The binder, an antibody Fv, covers a largely helical patch and the adjoining strand of an antibiotic biosynthesis monooxygenase from Actinomycetes. All structures and binding outcomes here are computed, not measured.

Target sequence: MSVRIVLEMRVLDSCEPADFLREWDNVSKAVATFSGNLGQALGRSLLDDRIFFVTSDWIDEPSFRAFETSERQDELTAGLRSLRASARMNVQQILIEHKGDRP

Starting design: VH: QVQLQQSGAELVKPGASVKLSCKASGYTLTKQIIYWVKQRPGQGLEWIGEIFFYNERTNFNEKFKSKATLTVDKSSSTAYMQLSSLTSEDSAVYYCTRNYFLRYWGQGTLVTVSA VL: DIQMTQSPASLSVSVGETVTITCRASENTYDAGAWYQQKQGKSPQLLVYANTPLGDGVPSRFSGSGSGTQYSLKINSLQSEDFGSYYCQHWYNNFYTFGGGTKLEIK

The two are predicted to dock like this:
């Protein structure tokens, strides 16, 4: 079963939003090359503009864990981790998913 | 394989300062994070803090924020920890580690604070 | 702020026995559990990360498990080289917390 990672991040007050977005975009493109990755999205909270949410979908939990524990993941994400004040992660097993019919 | 080489044992007097080093070899540290851990004799492990080589930002366990200062020298791939105003409570082995899961550990540096 | 309760504090067991060490976190978080072995006079070595994967070169007689607030390390068919201290570790919100440790002694 596919899994979804939801990562809530609060960006440092000293960090320009454009710098954070550029770093995330670079990281996300690299993550997309990992086996089993199905894609990422970055959203900004409509309630607090320093809070960002990442969703990252993976074909199964082992594929996500292989990425999560890799040396390359550690290297790729260090820059992003240096720009955030806090982070909170939730890992979900996708049980039901429907796409809308009207794009 | 990443190897972390720490400086040798220190015997120091109360009130002094000491600067410990942690040199990485076999790996480029420009995007790395070095973590520091304290272990008092016969006791457990305690996270002190971390430093990012990328932008030299630090995060600390609040308990150690006034005790420890973390720095890096990018040209030598070396991280440093300075401990100030030493007391007997600072006598411990200090480790540097690397990786998000604290996968790679230096050999430790024994600091003994004795009058 | 996460509190870690590790049990037991010590064990005295024979070669060939199976042992389980347990760590309980005060908050339910994801995949932040790790286990370390420390032999006397040596630095800690990673055994298990992210609850289940084994570290490099770790024998398959070691296994990690857990979900929610409880994490366990199991050692099947204990060998003489397995004695030492064991620590759980939890990561949450850029903070690393270690359990109090378990001293494993071989009878």
């Amino acid at each position: 079963m596919s899994v979804r990672i939801v990562l809530e991040m609060r960006v440092l007050d000293s960090c320009e939003p454009a710098d954070f977005l550029r770093e995330w975009d670079n990281v996300s493109k690299a993550v997309a090359t990992f086996s089993g990755n199905l894609g990422q999205a970055l959203g900004r909270s409509l309630l607090d503009d320093r809070i960002f949410f990442v969703t990252s979908d993976w074909i199964d939990e082992p594929s996500f864990r292989a990425f999560e524990t890799s040396e390359r993941q550690d290297e790729l994400t260090a820059g992003l981790r240096s720009l955030r004040a806090s982070a909170r992660m939730n890992v979900q097993q996708i049980l039901i998913e429907h796409k809308g019919d009207r794009p | 394989q990443v190897q972390l080489q720490q400086s040798g044992a220190e015997l120091v007097k109360p009130g002094a300062s000491v600067k410990l080093s942690c040199k990485a070899s076999g790996y480029t540290l420009t995007k790395q994070i070095i973590y520091w851990v304290k272990q008092r004799p016969g006791q457990g492990l305690e996270w002190i803090g971390e430093i990012f080589f990328y932008n030299e930002r630090t995060n600390f366990n609040e308990k150690f924020k006034s005790k420890a200062t973390l720095t890096v020298d990018k040209s030598s791939s070396t991280a440093y920890m300075q401990l100030s105003s030493l007391t007997s409570e600072d006598s411990a082995v200090y480790y540097c580690t690397r990786n998000y899961f604290l996968r790679y550990w230096g050999q430790g540096t024994l600091v003994t604070v004795s009058a | 702020d996460i509190q870690m309760t590790q049990s037991p504090a010590s064990l005295s067991v024979s070669v060939g026995e199976t042992v389980t060490i347990t760590c309980r976190a005060s908050e339910n978080t994801y995949d932040a559990g790790a286990w370390y072995q420390q032999k006397q006079g040596k630095s800690p070595q990673l055994l298990v990360y992210a609850n289940t994967p084994l570290g490099d070169g770790v024998p398959s007689r070691f296994s990690g498990s857990g979900s929610g607030t409880q994490y366990s390390l199991k050692i099947n068919s204990l060998q003489s080289e397995d004695f030492g201290s064991y620590y759980c570790q939890h990561w949450y919100n850029n903070f690393y917390t270690f359990g109090g440790g378990t001293k494993l002694e071989i009878k």

Numbering runs sequentially along each chain. Binder residues are marked VH or VL, and unmarked residues are the target's.

## Round 1: CDR-H2

What happens when VH F52N replaces a ring resting against R81 and S82? Predicted affinity is much lower, and no reliable bound structure emerges. The small, polar asparagine probably cannot supply the ring's broad nonpolar surface.

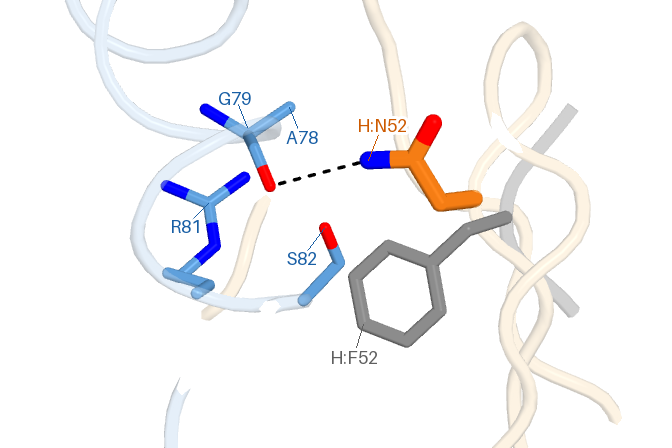
VH F52N near A78, G79, R81 and S82, with the old side chain gray, the new one orange and target residues blue. Only one of the repeated predictions is pictured each time, with dashes for its possible hydrogen bonds; some don't hold up in repeat predictions, and the text doesn't count them.

## Round 2: CDR-L3

What does VL N94D do where asparagine only grazes R84, A85 and S86? It is predicted to boost binding and becomes the current lead. The aspartate forms a salt bridge with R84 and a hydrogen bond to the A87 backbone, so a complementary charge in the same shape likely explains the gain.

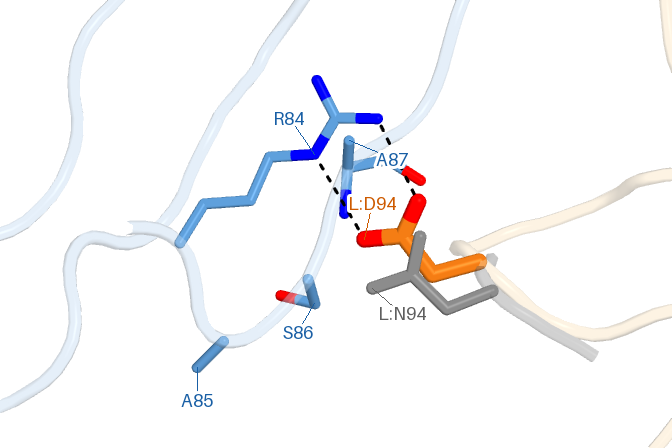
VL N94D near R84, A85, S86 and A87.

## Round 3: CDR-H2 and CDR-L1

How does VH R57H + VL Y30D fare, changing residues that touch L12 and N90, respectively? The pair is expected to hurt and is dropped. Both contacts survive, and the aspartate adds a hydrogen bond to N90, so the contacts leave the decline unexplained.

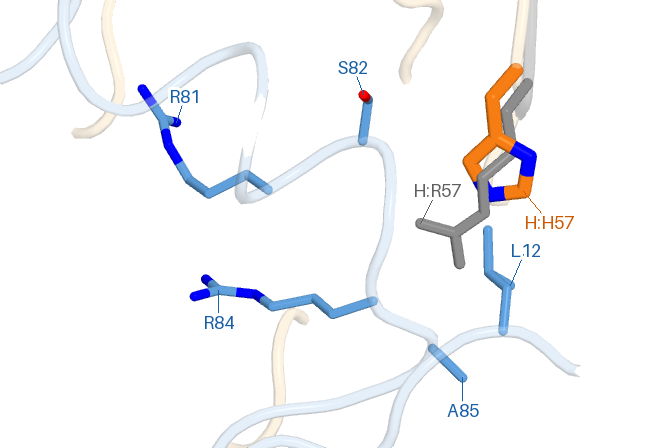
VH R57H near L12, R81, S82 and R84.

## Round 4: both chains

What about VH I33V + VH N99H + VL Y30D + VL P53K, at positions touching A78, D74, N90 and R65, respectively? Predicted affinity is about the same, and the current lead stays. The lysine pairs with E61 and the histidine also reaches T69, but the valine recedes from A78 and VL N93 loses its bond to the A87 backbone. Gains and losses may cancel.

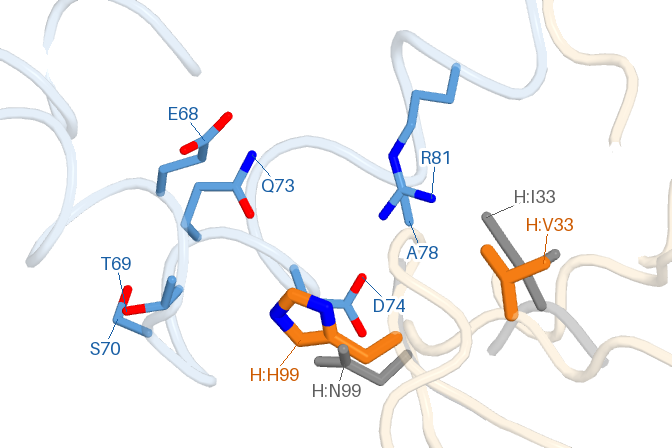
VH N99H and VH I33V near T69, D74, A78 and R81.

## Round 5: CDR-H2

What if VH R57Y alone replaces the arginine lying against L12? It is predicted to diminish binding sharply, leaving the binder's placement uncertain. Together with round 3, this suggests the site prefers a flexible, charged chain to a ring.

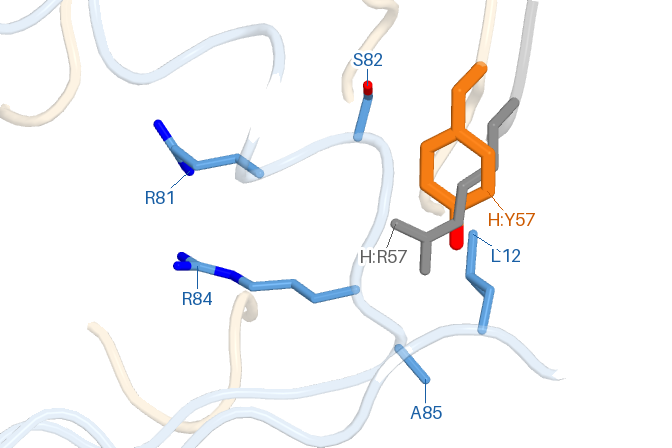
VH R57Y near L12, R81, S82 and R84.

## Round 6: CDR-H1 and CDR-L2

What follows from VH I33D + VL P53A, where the old residues touch A78 and R65? This is expected neither to help nor to hurt, and is not kept. The aspartate pairs with R81, perhaps just offsetting the lost hydrogen bond from VH Y35 to R81 and the alanine's lack of contact.

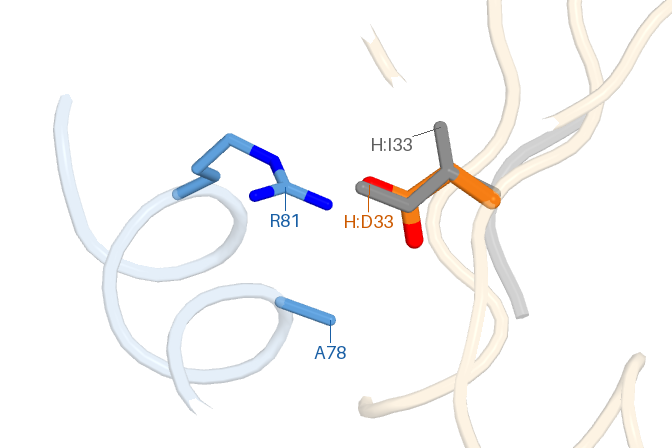
VH I33D near A78 and R81.

## Round 7: CDR-H2 and CDR-L2

How does VH F52L + VL A50Q do, replacing the ring on R81 and S82 and an alanine skimming R65 and E68? Predicted affinity is far lower, with no dependable complex. Round 1 makes the missing ring a suspect, though the larger glutamine could also contribute.

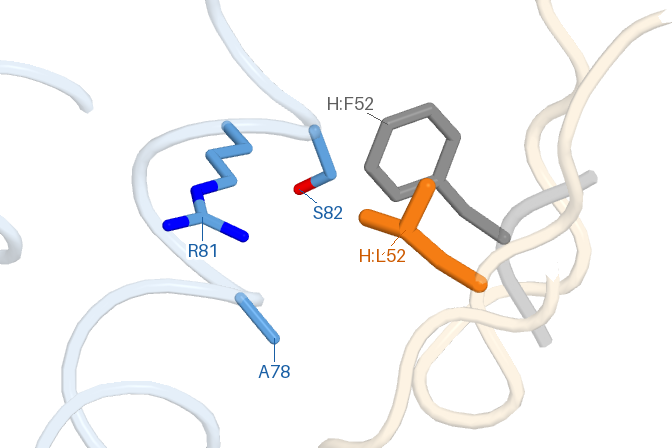
VH F52L near A78, R81 and S82.

## Round 8: both chains

What comes of VH Y27W + VH N99E + VH Y104F + VL D31A, whose original residues respectively bond to E75, touch D74, bond to E71 and pair with R65? The set is predicted to diminish binding and is discarded. Those polar links disappear, as does the salt bridge from VH R98 to E71. The new glutamate may also be unwelcome beside acidic D74.

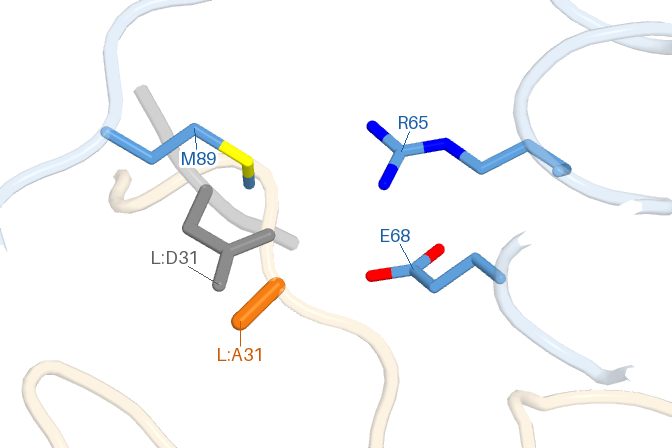
VL D31A near R65, E68 and M89.

## Round 9: CDR-H3

What is the effect of VH Y104G, at a tyrosine that leans on and hydrogen-bonds to E71? It is expected to hurt badly. Glycine makes no lasting contact, and VH Y35 loses its bond to R81, suggesting that the tyrosine both grips E71 and steadies the interface.

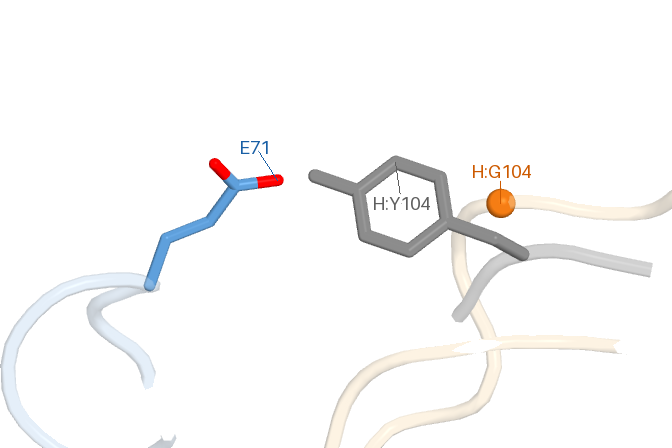
VH Y104G near E71.

## Round 10: CDR-H1 and CDR-H3

Does VH K31R + VH R103K matter, given a lysine brushing E75 and A78 and an arginine bonded to the T69 backbone? Predicted affinity is higher, and both mutations enter the current lead. VH R31 forms a salt bridge with E23, VH K103 takes over E71 from VH R98, and VH T28 bonds to E75. The new chains probably reach these acids better, although neither mutation is tested alone.

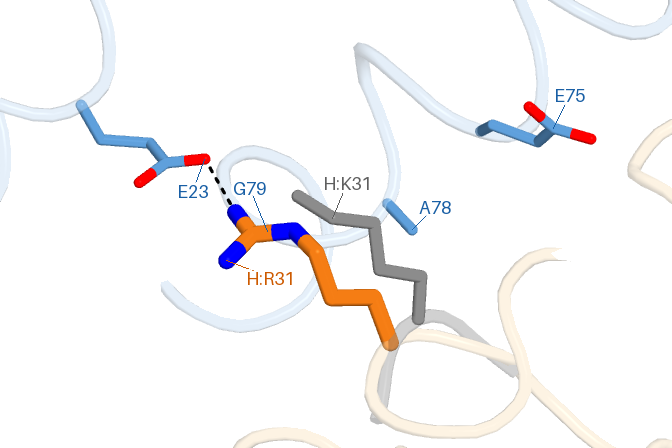
VH K31R near E23, E75, A78 and G79.

## Round 11: CDR-H1

What does VH Q32L change at a position with no lasting target contact? Predicted affinity holds roughly level, so the current lead stands. Leucine also stays clear of the target, which likely explains the indifference despite some shifts elsewhere.

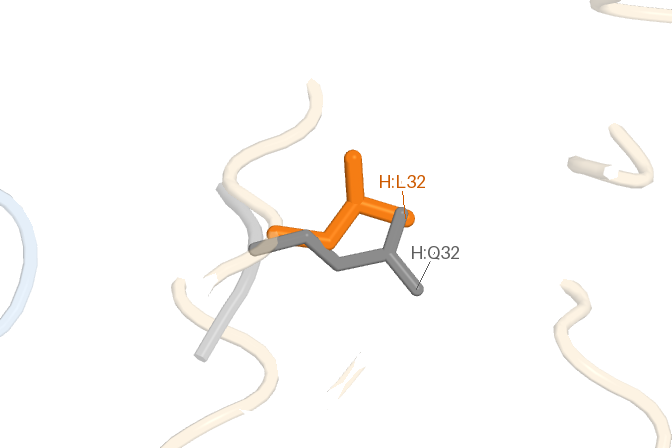
VH Q32L, with no target residue close enough to draw.

## Round 12: both chains

How about VH T28S + VH R31K + VH F101Y + VL Y49W, at residues that respectively bond to E75, pair with E23, touch E68 and T69, and touch T69? The combination is predicted to diminish binding greatly. The new tyrosine bonds to E68, but the E75 bond and E23 salt bridge vanish, and VL D31 ends up near like-charged E68. These costs plausibly outweigh the gain.

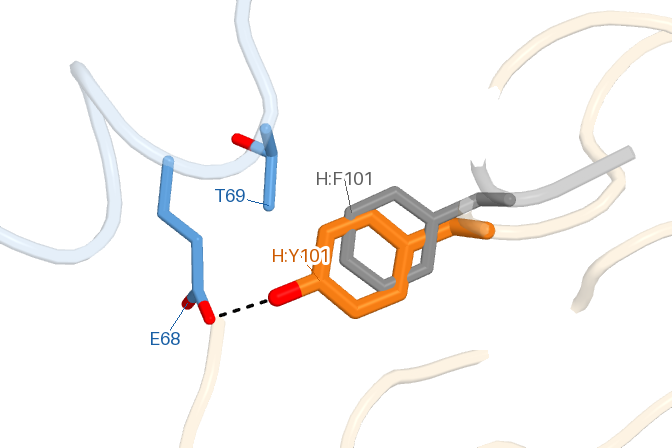
VH F101Y near E68 and T69.

## Round 13: both chains

Where does VH Q32L + VH Y54F + VH Y100N + VL A32K take the design? Neither residue at position 32 has a lasting contact, VH Y54 grazes S82, and VH Y100 touches R81 and bonds to D74 through its backbone.

The set is expected to help and becomes the current lead. VH F54 settles against A78, G79 and S82, VH N100 adds hydrogen bonds to Q73 and D74, and VL K32 skims E68, Q73 and M89. Closer nonpolar fit and added polar bonds may both contribute.

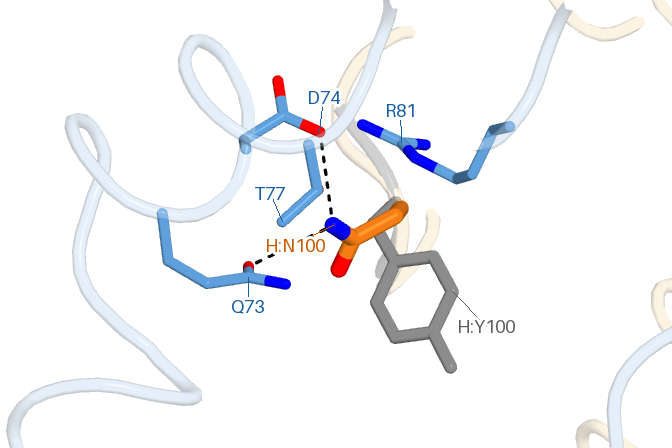
VH Y100N near Q73, D74, T77 and R81.

## Round 14: CDR-H3

What happens when VH N99G removes a side chain resting on D74? Predicted affinity is lower. Glycine hardly reaches D74, and VH N100 loses both its backbone bond to D74 and its R81 contact, perhaps because the loop loosens.

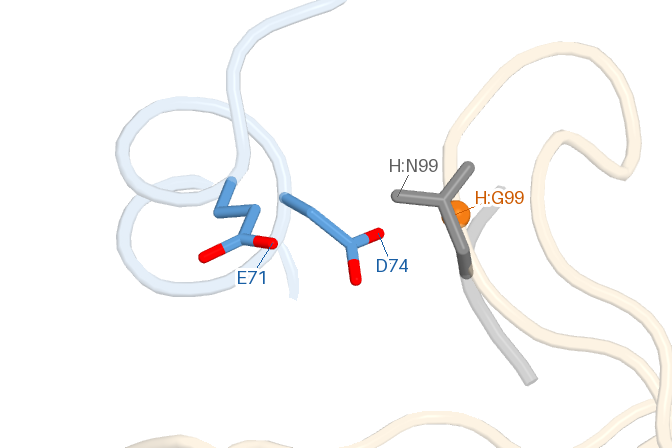
VH N99G near E71 and D74.

## Round 15: CDR-H3 and CDR-L3

What if VH N99G + VH N100Q + VH F101Y + VL W91E alters the loop along E68, T69, Q73, D74 and R81, plus the tryptophan on A87? This is expected to hurt. The glutamine bonds to Q73 and the E68 backbone but not D74, the tyrosine only skims T69, and the glutamate makes no lasting contact. The glycine alone could account for the decline.

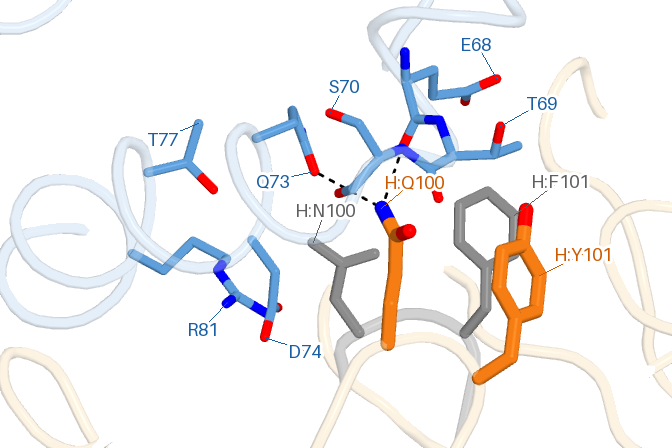
VH N100Q and VH F101Y near E68, T69, Q73 and D74.

## Round 16: CDR-H3, CDR-L2 and CDR-L3

How does VH N99Q + VL N51S + VL P53V + VL Y92D fare, where the old residues respectively touch D74, R65, both R65 and T69, and R88? Predicted affinity is much lower. The glutamine keeps D74, but the serine loses R65, the valine T69 and the aspartate R88, while VH K103 releases E71. The losses probably accumulate.

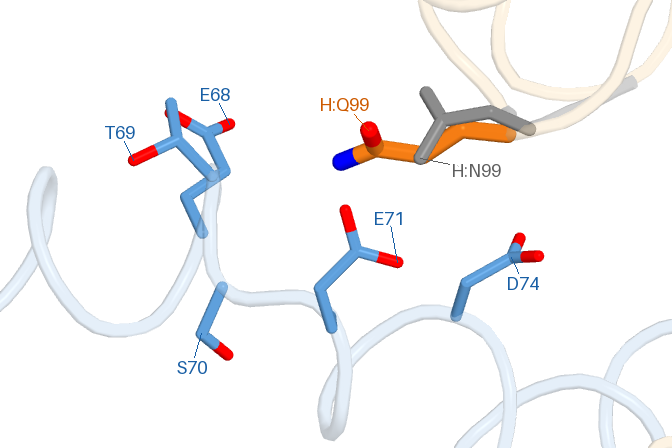
VH N99Q near T69, E71 and D74.

## Round 17: CDR-L1

What does VL K32L do to a lysine that lightly brushes E68, Q73 and M89? It is predicted to diminish binding steeply. Leucine sits against E68, while VH N99 leaves D74 and VH N100 loses its backbone bond there. The positive charge may suit this acidic neighborhood and help position CDR-H3.

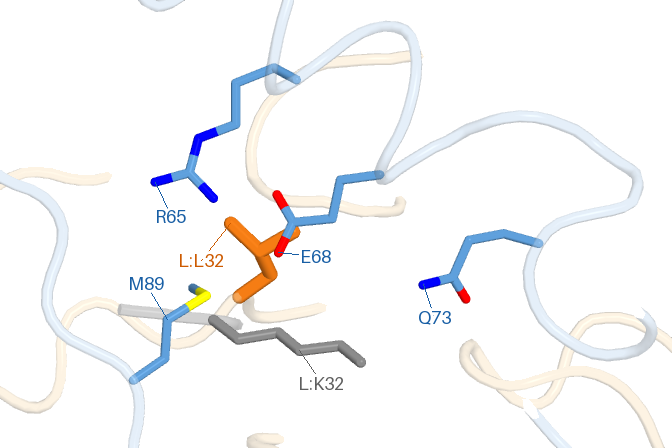
VL K32L near R65, E68, Q73 and M89.

## Round 18: both chains

What results from VH R31L + VH N100S + VL Y49F + VL N93H, at residues that respectively pair with E23, bond to Q73 and D74, touch T69 and bond backbone to backbone with A87? The set is expected to hurt severely. The serine holds D74 and the histidine touches R88, but the E23, Q73 and A87 links disappear and the phenylalanine only grazes T69. The lost polar links are a likely cause.

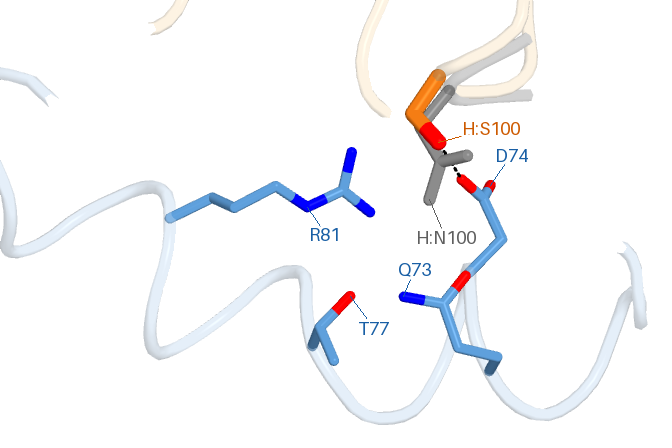
VH N100S near Q73, D74, T77 and R81.

## The resulting design

The best design comes from round 13, with predicted affinity far higher than at the start and a confidently modelled interface. It carries VH K31R + VH Q32L + VH Y54F + VH Y100N + VH R103K + VL A32K + VL N94D.

Final design: VH: QVQLQQSGAELVKPGASVKLSCKASGYTLTRLIIYWVKQRPGQGLEWIGEIFFFNERTNFNEKFKSKATLTVDKSSSTAYMQLSSLTSEDSAVYYCTRNNFLKYWGQGTLVTVSA VL: DIQMTQSPASLSVSVGETVTITCRASENTYDKGAWYQQKQGKSPQLLVYANTPLGDGVPSRFSGSGSGTQYSLKINSLQSEDFGSYYCQHWYNDFYTFGGGTKLEIK

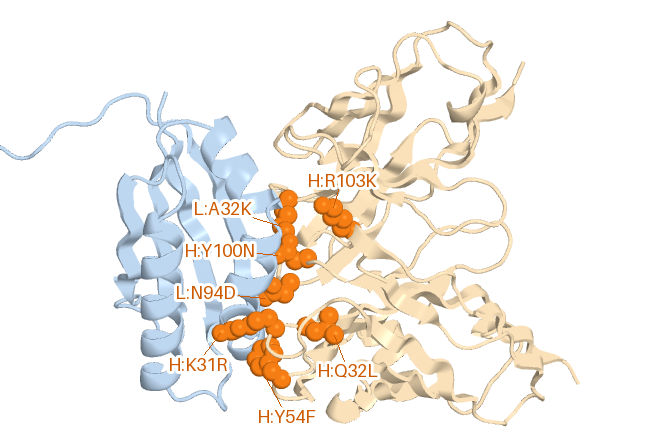
The final complex, with the target pale blue, the binder pale orange and side chains that differ from the start as orange spheres.

What does this target want from a binder? The predictions favor an aromatic ring at VH 52 against R81 and S82, arginine at VH 57 by L12, tyrosine at VH 104 on E71, and asparagine at VH 99 beside D74. They also favor complementary charges: aspartate at VL 94 for R84 and lysine at VL 32 near E68.

With support only from combined mutations, they favor arginine at VH 31 for E23, lysine at VH 103 for E71, phenylalanine at VH 54 over A78 and G79, and asparagine at VH 100 for Q73 and D74.

They argue against glycine at VH 99 or VH 104, rings at VH 57, leucine at VL 32, and giving up the ring at VH 52 or established polar links to gain a new contact.